# Reshaping a nanobody against a Microgenomates HMA domain

The target was an HMA domain-containing protein from the Microgenomates group, possibly just one domain of it: MITKQIFKIEGMHCTSCSLLIEGDLEDLNGVLNAQANYVRSECLVEFDDEQLNTEVIIGTVAQIGYKLQPLT

The starting binder was a 119-residue nanobody: QVQLQESGGGLVQAGGSLRLSCAASGTDDSKAIWGWYRQAPGKQREWVAGIFHRGFILYADFVKGRFTISRDNAKNTVFLQMNSLKPEDTAVYYCNRIDRYREPGDNPWGKGTQVTVSS

In silico complex, binder last:
């Protein structure tokens, strides 16, 4: 099932950081789209919840230094 | 096709330890993300721990320092050292692997290994 999840981003202090987040997430098998918004400090991820989960998404972004917290 | 095989499960008394292994075949890509999951009867599968391609490690809150994930990239194997086991840790444990640049297809799951913790 395709799920849309919005995350709050902590630690994002530059606009180029959103491109790194989007790129790393979109490289994952099972992620369809990732949109990081610097001004809102939010990331929207569309993913197949049969292929991966929010813990993998959170860890991928944490690996590059940013913390995601699910908003809804 | 990538295949995963878990091993190391068994019956152990509370407070005991087990070491799980999961070996991958059909791939030589070291850029994968490894995960351990568990599923108790009548419950949804839940994430336990993950190790990411650059070595970052993340654990579920219930682990509380009792489990350690590690990997051997040369052997395409991930491990889960489980200490201070509790009856609530009883479940079938699965490994999972997510490649970053693979051809389209489902991320592989292992067949699972039973862990039973008696009180």
């Amino acid at each position: 099932m395709i799920t849309k999840q919005i995350f709050k981003i902590e630690g994002m202090h530059c606009t180029s950081c959103s491109l790194l987040i989007e790129g790393d997430l979109e490289d994952l098998n099972g992620v369809l789209n990732a949109q990081a918004n610097y001004v809102r400090s939010e990331c929207l991820v569309e993913f197949d919840d049969e292929q991966l989960n929010t813990e993998v998404i959170i860890g991928t972004v944490a690996q590059i230094g940013y913390k995601l917290q699910p908003l809804t | 096709q990538v295949q995963l095989q878990e091993s190391g499960g068994g019956l152990v008394q509370a407070g005991g330890s087990l070491r799980l292994s999961c070996a991958a075949s059909g791939t030589d890509d070291s850029k994968a993300i490894w995960g351990w999951y568990r599923q108790a009867p009548g419950k949804q599968r839940e994430w336990v721990a993950g190790i990411f391609h650059r070595g970052f490690i993340l654990y579920a809150d219930f682990v509380k320092g009792r489990f350690t994930i590690s990997r051997d990239n040369a052997k395409n194997t991930v491990f889960l050292q489980m200490n201070s086991l509790k009856p609530e840790d009883t479940a079938v444990y699965y490994c999972n692997r997510i490649d970053r640049y693979r051809e389209p297809g489902d991320n592989p799951w292992g067949k699972g290994t039973q862990v039973t913790v008696s009180s």

The site comprised helical target residues (D24, E26, D27 and much of E55 to I64) and neighbouring loops (L28, N29, V31 and E50 to N53). The binder's CDR2 lay against the helix bearing Q63, while CDR3 reached the acidic patch and the loops. From the framework, Y37 hydrogen-bonded to target N53 and W47 rested on target E55.

All structures and binding effects here were computed, not measured. Numbering runs sequentially along each chain, without an antibody scheme. Each round changed the best binder so far, the template, and was compared with it.

## Round 1: F56->A/D99->N/D106->N

F56->A/D99->N/D106->N: a far worse binder, by prediction. In the template, F56 had covered target A62 and Q63, D106 had hydrogen-bonded to target Q51, and D99 had only grazed target D27 and N29. The variant could not be placed reliably. Losing the aromatic ring was a plausible cause, but the changes could not be separated.

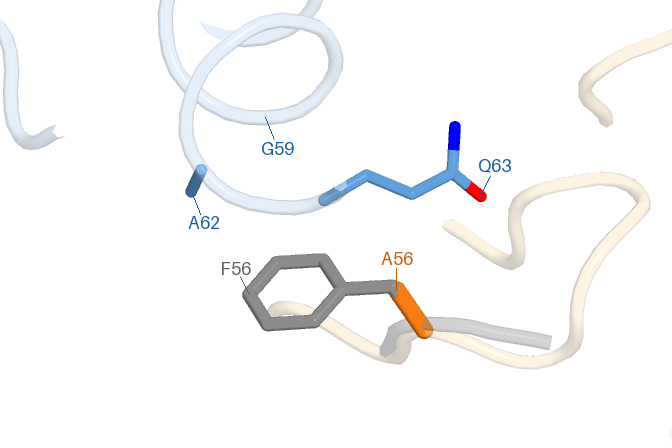
F56->A laid onto the template's pose near target G59, A62 and Q63, with the old side chain gray, the new one orange and target residues blue, as in all close-ups. Only one of the repeated predictions is pictured each time, with dashes for its possible hydrogen bonds; the description keeps to bonds found in a majority of the models.

## Round 2: F52->L

With F52->L, the binder was predicted to grip the target far worse. The phenylalanine had lain across target V56, G59 and T60, and with leucine no dependable pose emerged. Glycine leaves a flat opening on a helix, which a broad ring probably covered better than a smaller, branched side chain.

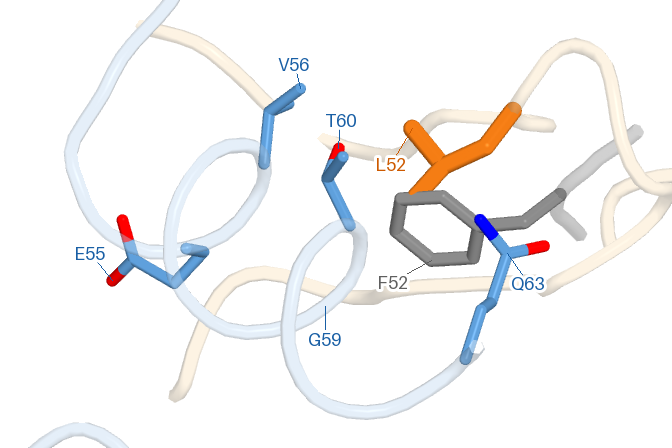
F52->L beside target V56, G59 and T60.

## Round 3: F52->P/R54->L/D99->E

In the F52->P/R54->L/D99->E variant, computed recognition of the target was far poorer than in the template, and the pose was uncertain. Proline removed the ring over target G59 and constrained the CDR2 backbone. Leucine replaced an arginine that had leaned on target Q63 and bonded to it through the main chain, while glutamate lengthened a marginal acid. Any of these could have contributed.

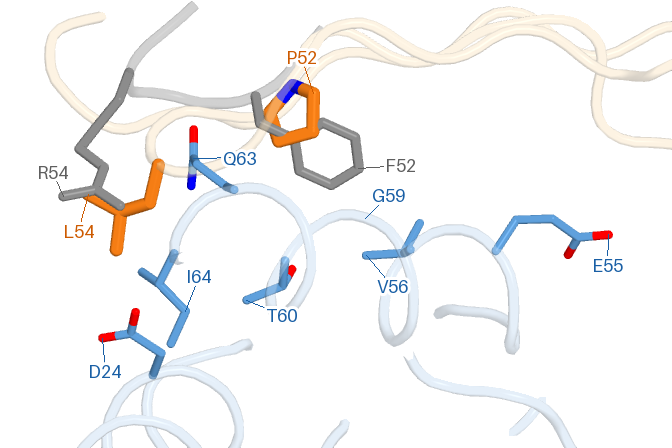
F52->P and R54->L laid onto the template's pose, with target D24, G59, Q63 and I64.

## Round 4: F52->L/Y101->A

F52->L/Y101->A: a much weaker predicted binder, with no trustworthy pose. Alanine removed the tyrosine that had rested against target D27. Since F52->L had already been very damaging alone, this said little about position 101.

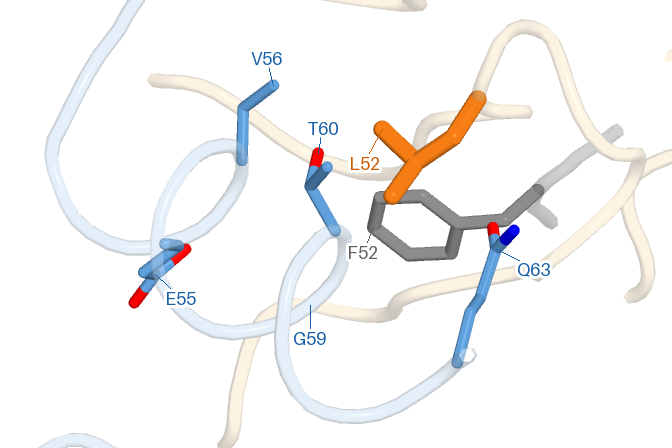
F52->L with target E55, V56, G59, T60 and Q63.

## Round 5: F52->L/D99->N

With F52->L/D99->N, the modelled grip was far worse, and the binder again found no settled position. Neutralizing D99, at the edge of target D27 and N29, did not make up for losing the ring on the helix. The starting design remained the template.

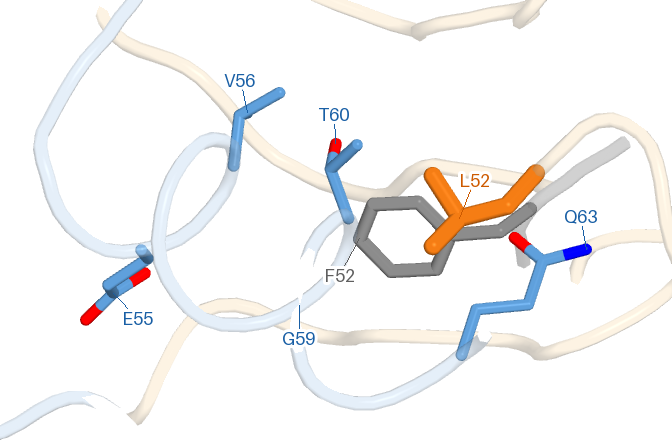
F52->L against target V56, G59, T60 and Q63.

## Round 6: Y101->R

In the Y101->R variant, predicted recognition improved over the template. Tyrosine had packed against target D27, whereas arginine only brushed it, so direct contacts did not explain the gain. A positive charge near target D24, E26 and D27 may have helped at longer range. This variant became the template.

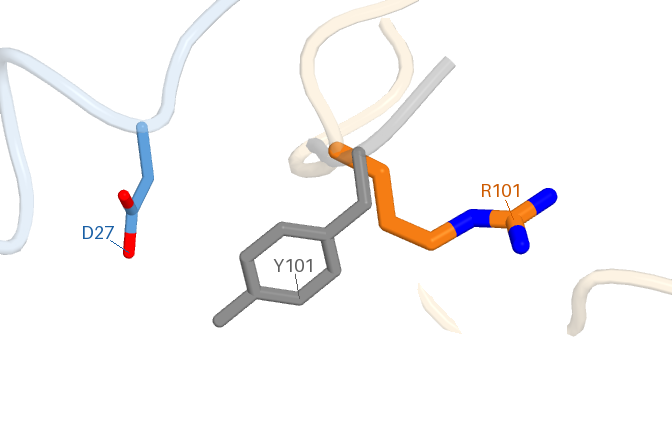
Y101->R next to target D27.

## Round 7: L58->V

L58->V: a far worse binder in the computation, without a credible pose. This CDR2 leucine had made only glancing contact with target E55 and G59, too little to account for the loss. The shorter, beta-branched valine may have given poorer support to neighbouring binder side chains.

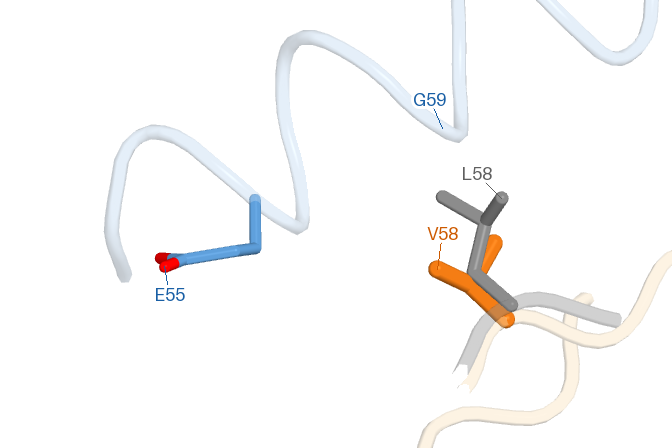
L58->V near target E55 and G59.

## Round 8: F52->E

With F52->E, the binder was expected to hold the target far less well, and its placement was unreliable. Target V56, G59 and T60 offered no positive partner for a carboxylate, and target E55 lay nearby. Glutamate probably lost the ring's packing and added the cost of burying a charge.

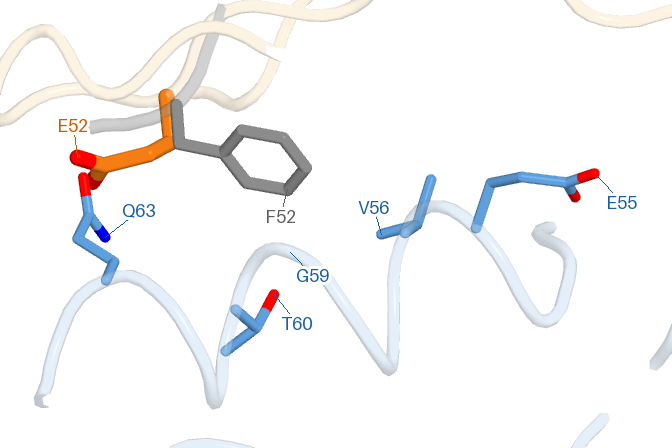
F52->E laid onto the template's pose over target E55, V56, G59 and T60.

## Round 9: F52->Y

In the F52->Y variant, computed recognition was poorer than in the template, though the drop was smaller than with leucine or glutamate. The pose was still doubtful. Keeping a ring for target V56, G59 and T60 seemed to help, but the added hydroxyl may have lacked room or a partner.

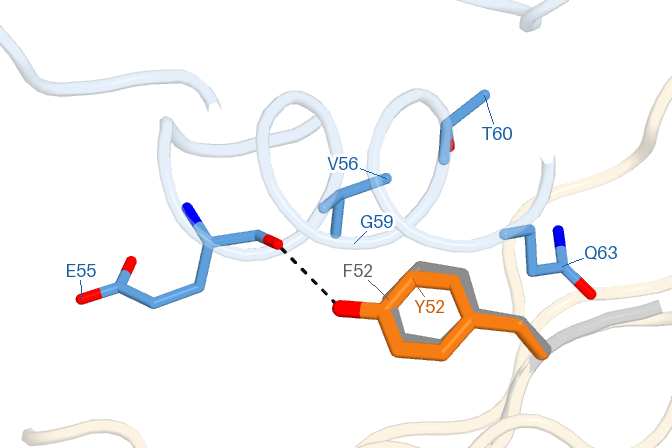
F52->Y facing target V56, G59 and T60.

## Round 10: H53->N/I98->V

H53->N/I98->V: a better predicted binder. In the current template, H53 had bonded to target Q63 through its backbone, and asparagine now did so through its side chain, a natural pairing of amides. I98 had packed on target L52 and V56; the smaller valine kept V56 and exchanged L52 for L28. Binder R54 also gained contact with target I64. Neither change was tested alone, and both were carried forward.

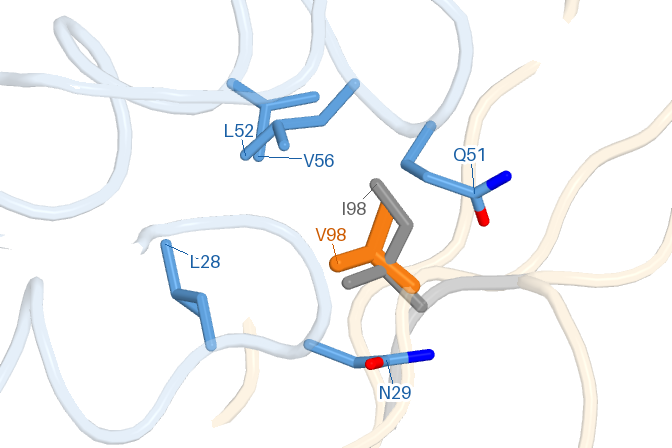
I98->V among target L28, L52 and V56.

## Round 11: F52->T/F56->S/N107->Y

With F52->T/F56->S/N107->Y, the predicted grip was far worse and no convincing pose remained. Small polar residues replaced both rings on the target helix, between V56 and Q63. Tyrosine also displaced the asparagine that had hydrogen-bonded to target N29 and Q51. With both parts of the interface disturbed, no single change could be blamed.

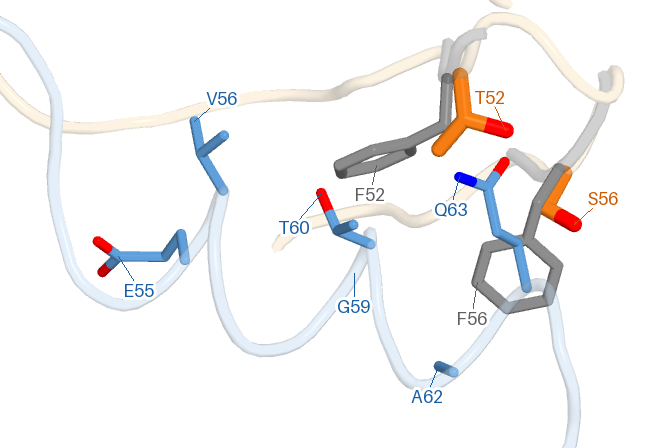
F52->T and F56->S laid onto the template's pose along target V56, G59, T60, A62 and Q63.

## Round 12: R100->K/R101->Y

In the R100->K/R101->Y variant, modelled recognition fell below the template's. R100 had formed a salt bridge with target D27, and R101 had by now acquired a backbone-to-backbone hydrogen bond to it. Both replacements merely skimmed target N29. Binder V98 also left target V56, and D106 left target Q51, suggesting that CDR3 had shifted as a whole.

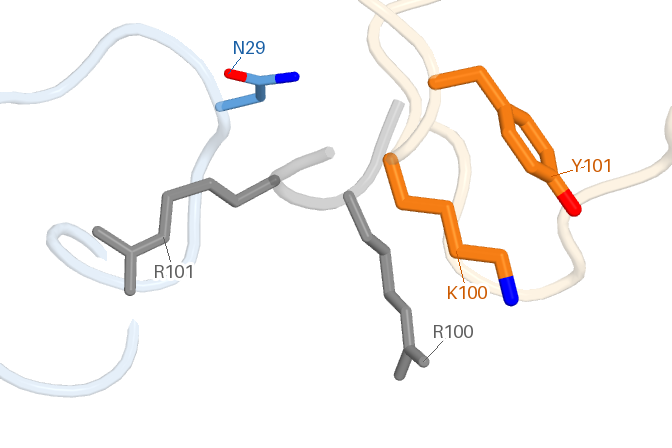
R100->K and R101->Y near target N29, with the old binder laid onto the new pose.

## Round 13: F52->L/N53->D/F56->L

F52->L/N53->D/F56->L: by prediction, a far worse binder. Both leucines gathered on target G59 and Q63, giving up the rings' contacts with V56, T60 and A62, while aspartate kept the hydrogen bond to Q63. Binder V98 lost target V56, and R54 lost target I64. New contacts, including a bond from binder W109 to the backbone of target E50, did not compensate. The leucines apparently covered too little of the helix.

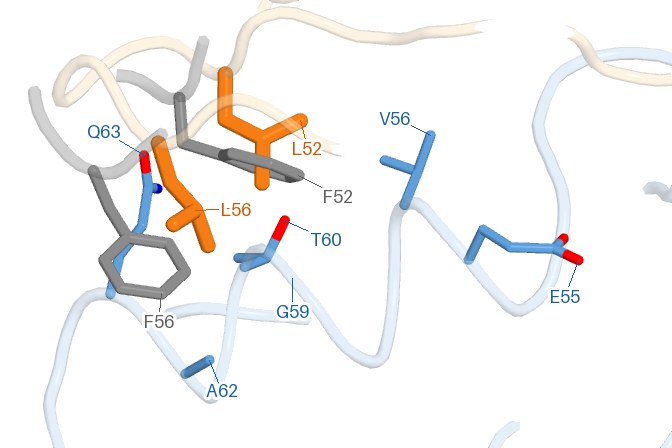
F52->L and F56->L along target V56, G59, T60, A62 and Q63.

## Round 14: D99->A

With D99->A, the binder was predicted to grip the target better. Aspartate and alanine made the same main-chain hydrogen bond with the backbone of target N29, so the contacts gave no explanation. The likely benefit was removing a negative charge near an acidic surface. Alanine joined the template.

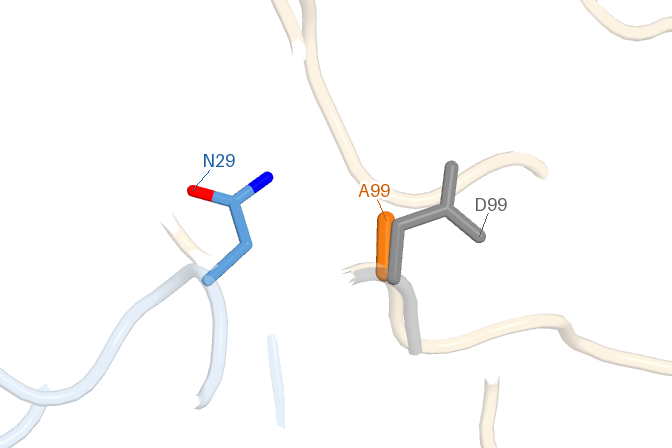
D99->A beside target N29.

## Round 15: R101->M

In the R101->M variant, predicted recognition was poorer than in the template. Methionine preserved both the backbone bond and the packing that arginine now made with target D27. With those unchanged, the lost positive charge was the likeliest cause, consistent with arginine's earlier advantage over tyrosine.

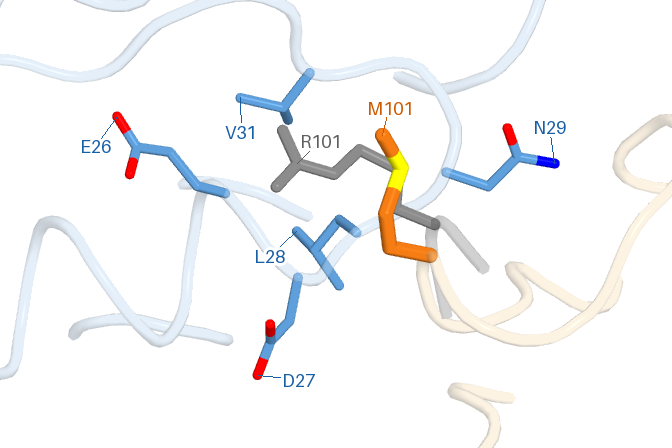
R101->M near target E26, D27, L28 and N29.

## Round 16: R54->P/L58->I/R101->M

R54->P/L58->I/R101->M: a far worse binder, as modelled. In this template R54 had formed a salt bridge with target D24, besides engaging Q63 and I64; proline made no lasting contact. Isoleucine, like leucine, hardly reached target G59, and methionine lost the hold on target D27. Binder G105 and D106 released target N29 and Q51, although P108 gained packing on Q51. The drop exceeded that of R101->M alone, implicating one or both CDR2 changes.

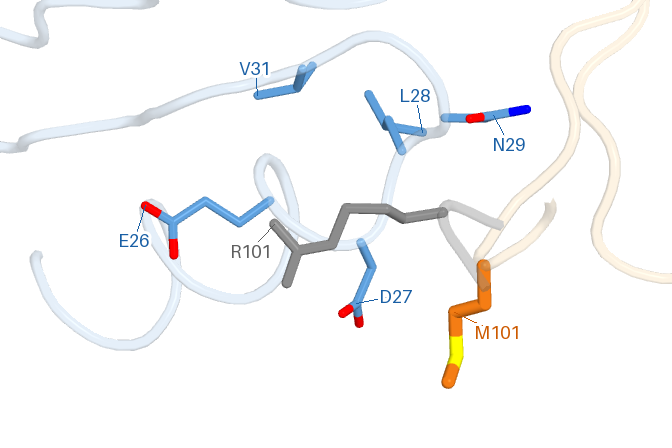
R101->M with target E26, D27, L28, N29 and V31.

## Round 17: A99->V

With A99->V, the computed grip was about the same. Valine retained the backbone bond with target N29 and added some packing against it, to no clear benefit. Either small neutral residue seemed adequate, and the template kept alanine.

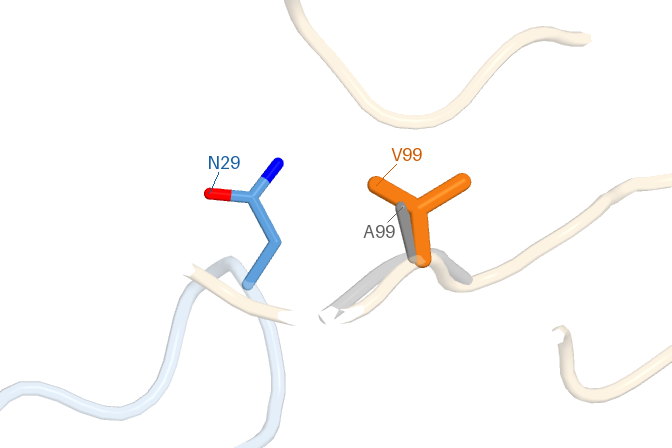
A99->V against target N29.

## Round 18: R100->L/R102->K/D106->G

In the R100->L/R102->K/D106->G variant, predicted recognition was better than in the template. R102 had scarcely met target D27, but lysine hydrogen-bonded to the backbone of target E26, L28 and V31. Its compact ammonium group probably suited the carbonyls exposed where the helix ends.

L100 gave up arginine's packing on target D27, and G106 gave up aspartate's bond and packing with target Q51. A backbone bond to target N29 passed from binder G105 to E103. The lysine was an appealing explanation, but glycine also removed an acid and could have freed the loop. All three changes entered the template.

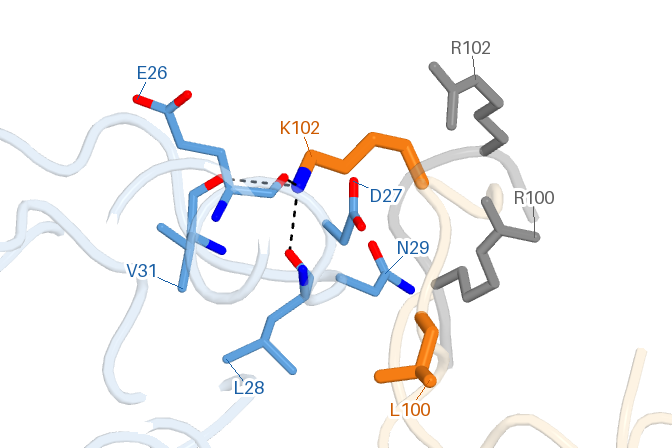
R102->K and R100->L with target E26, D27, L28, N29 and V31.

## Round 19: N107->G

N107->G: a much worse predicted binder. Asparagine had hydrogen-bonded to the backbones of target N29 and Q51, bonded to and packed against the N29 side chain, and reached Q51 through its own main chain. Glycine kept no persistent contact. Binder K102 lost its bonds too, although R101 gained packing on target D27. N107 therefore appeared to hold the wider loop in position, and it was retained.

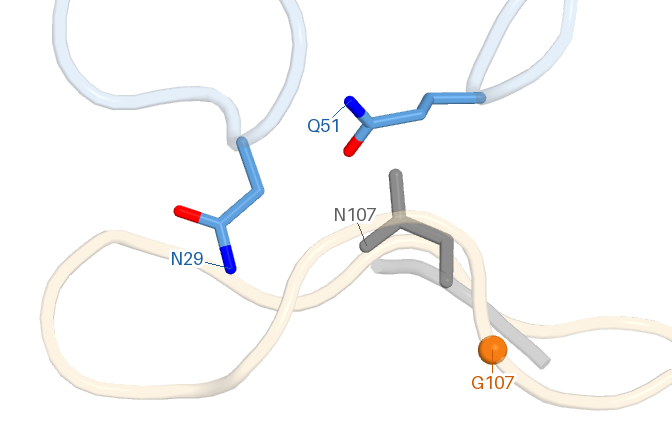
N107->G beside target N29 and Q51.

## The final design

The best binder came from round 18: QVQLQESGGGLVQAGGSLRLSCAASGTDDSKAIWGWYRQAPGKQREWVAGIFNRGFILYADFVKGRFTISRDNAKNTVFLQMNSLKPEDTAVYYCNRVALRKEPGGNPWGKGTQVTVSS

It carried H53->N/I98->V/D99->A/R100->L/Y101->R/R102->K/D106->G. It was predicted to bind far better than the starting nanobody, with a confidently modelled interface.

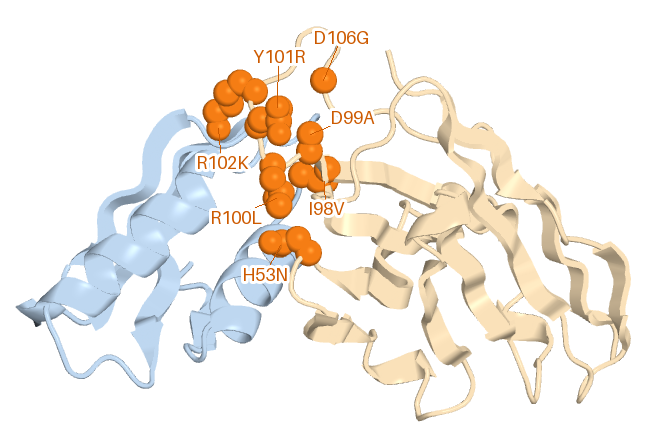
The final complex, with the target pale blue, the binder pale orange and side chains that differ from the start as orange spheres.

## What this target wants from a binder

On the helix from target V56 to Q63, the predictions favored flat, nonpolar rings. Binder position 52 preferred phenylalanine to everything tried, even tyrosine. F56 covered the adjoining surface, though it was only replaced alongside other changes. Around them, the best design had an amide at 53 for target Q63, arginine at 54 for target D24, Q63 and I64, and a small hydrophobe at 98 for target V56. Framework Y37 and W47 kept their contacts but went untested.

At the acidic patch and loops, the predictions favored backbone hydrogen bonds and well-placed positive charge: asparagine at binder 107 bridging target N29 and Q51, arginine at 101 near target D27, and a small neutral residue at 99. Lysine at 102 fitted the target's backbone, but was supported only together with L100 and G106. That same combination showed that R100 and D106 could be given up.

The predictions argued against an acid at 52 or 99, stripping the CDR2 rings, replacing R101 with methionine or tyrosine, removing the side chain at 107, and shortening L58 despite its slight contact with the target.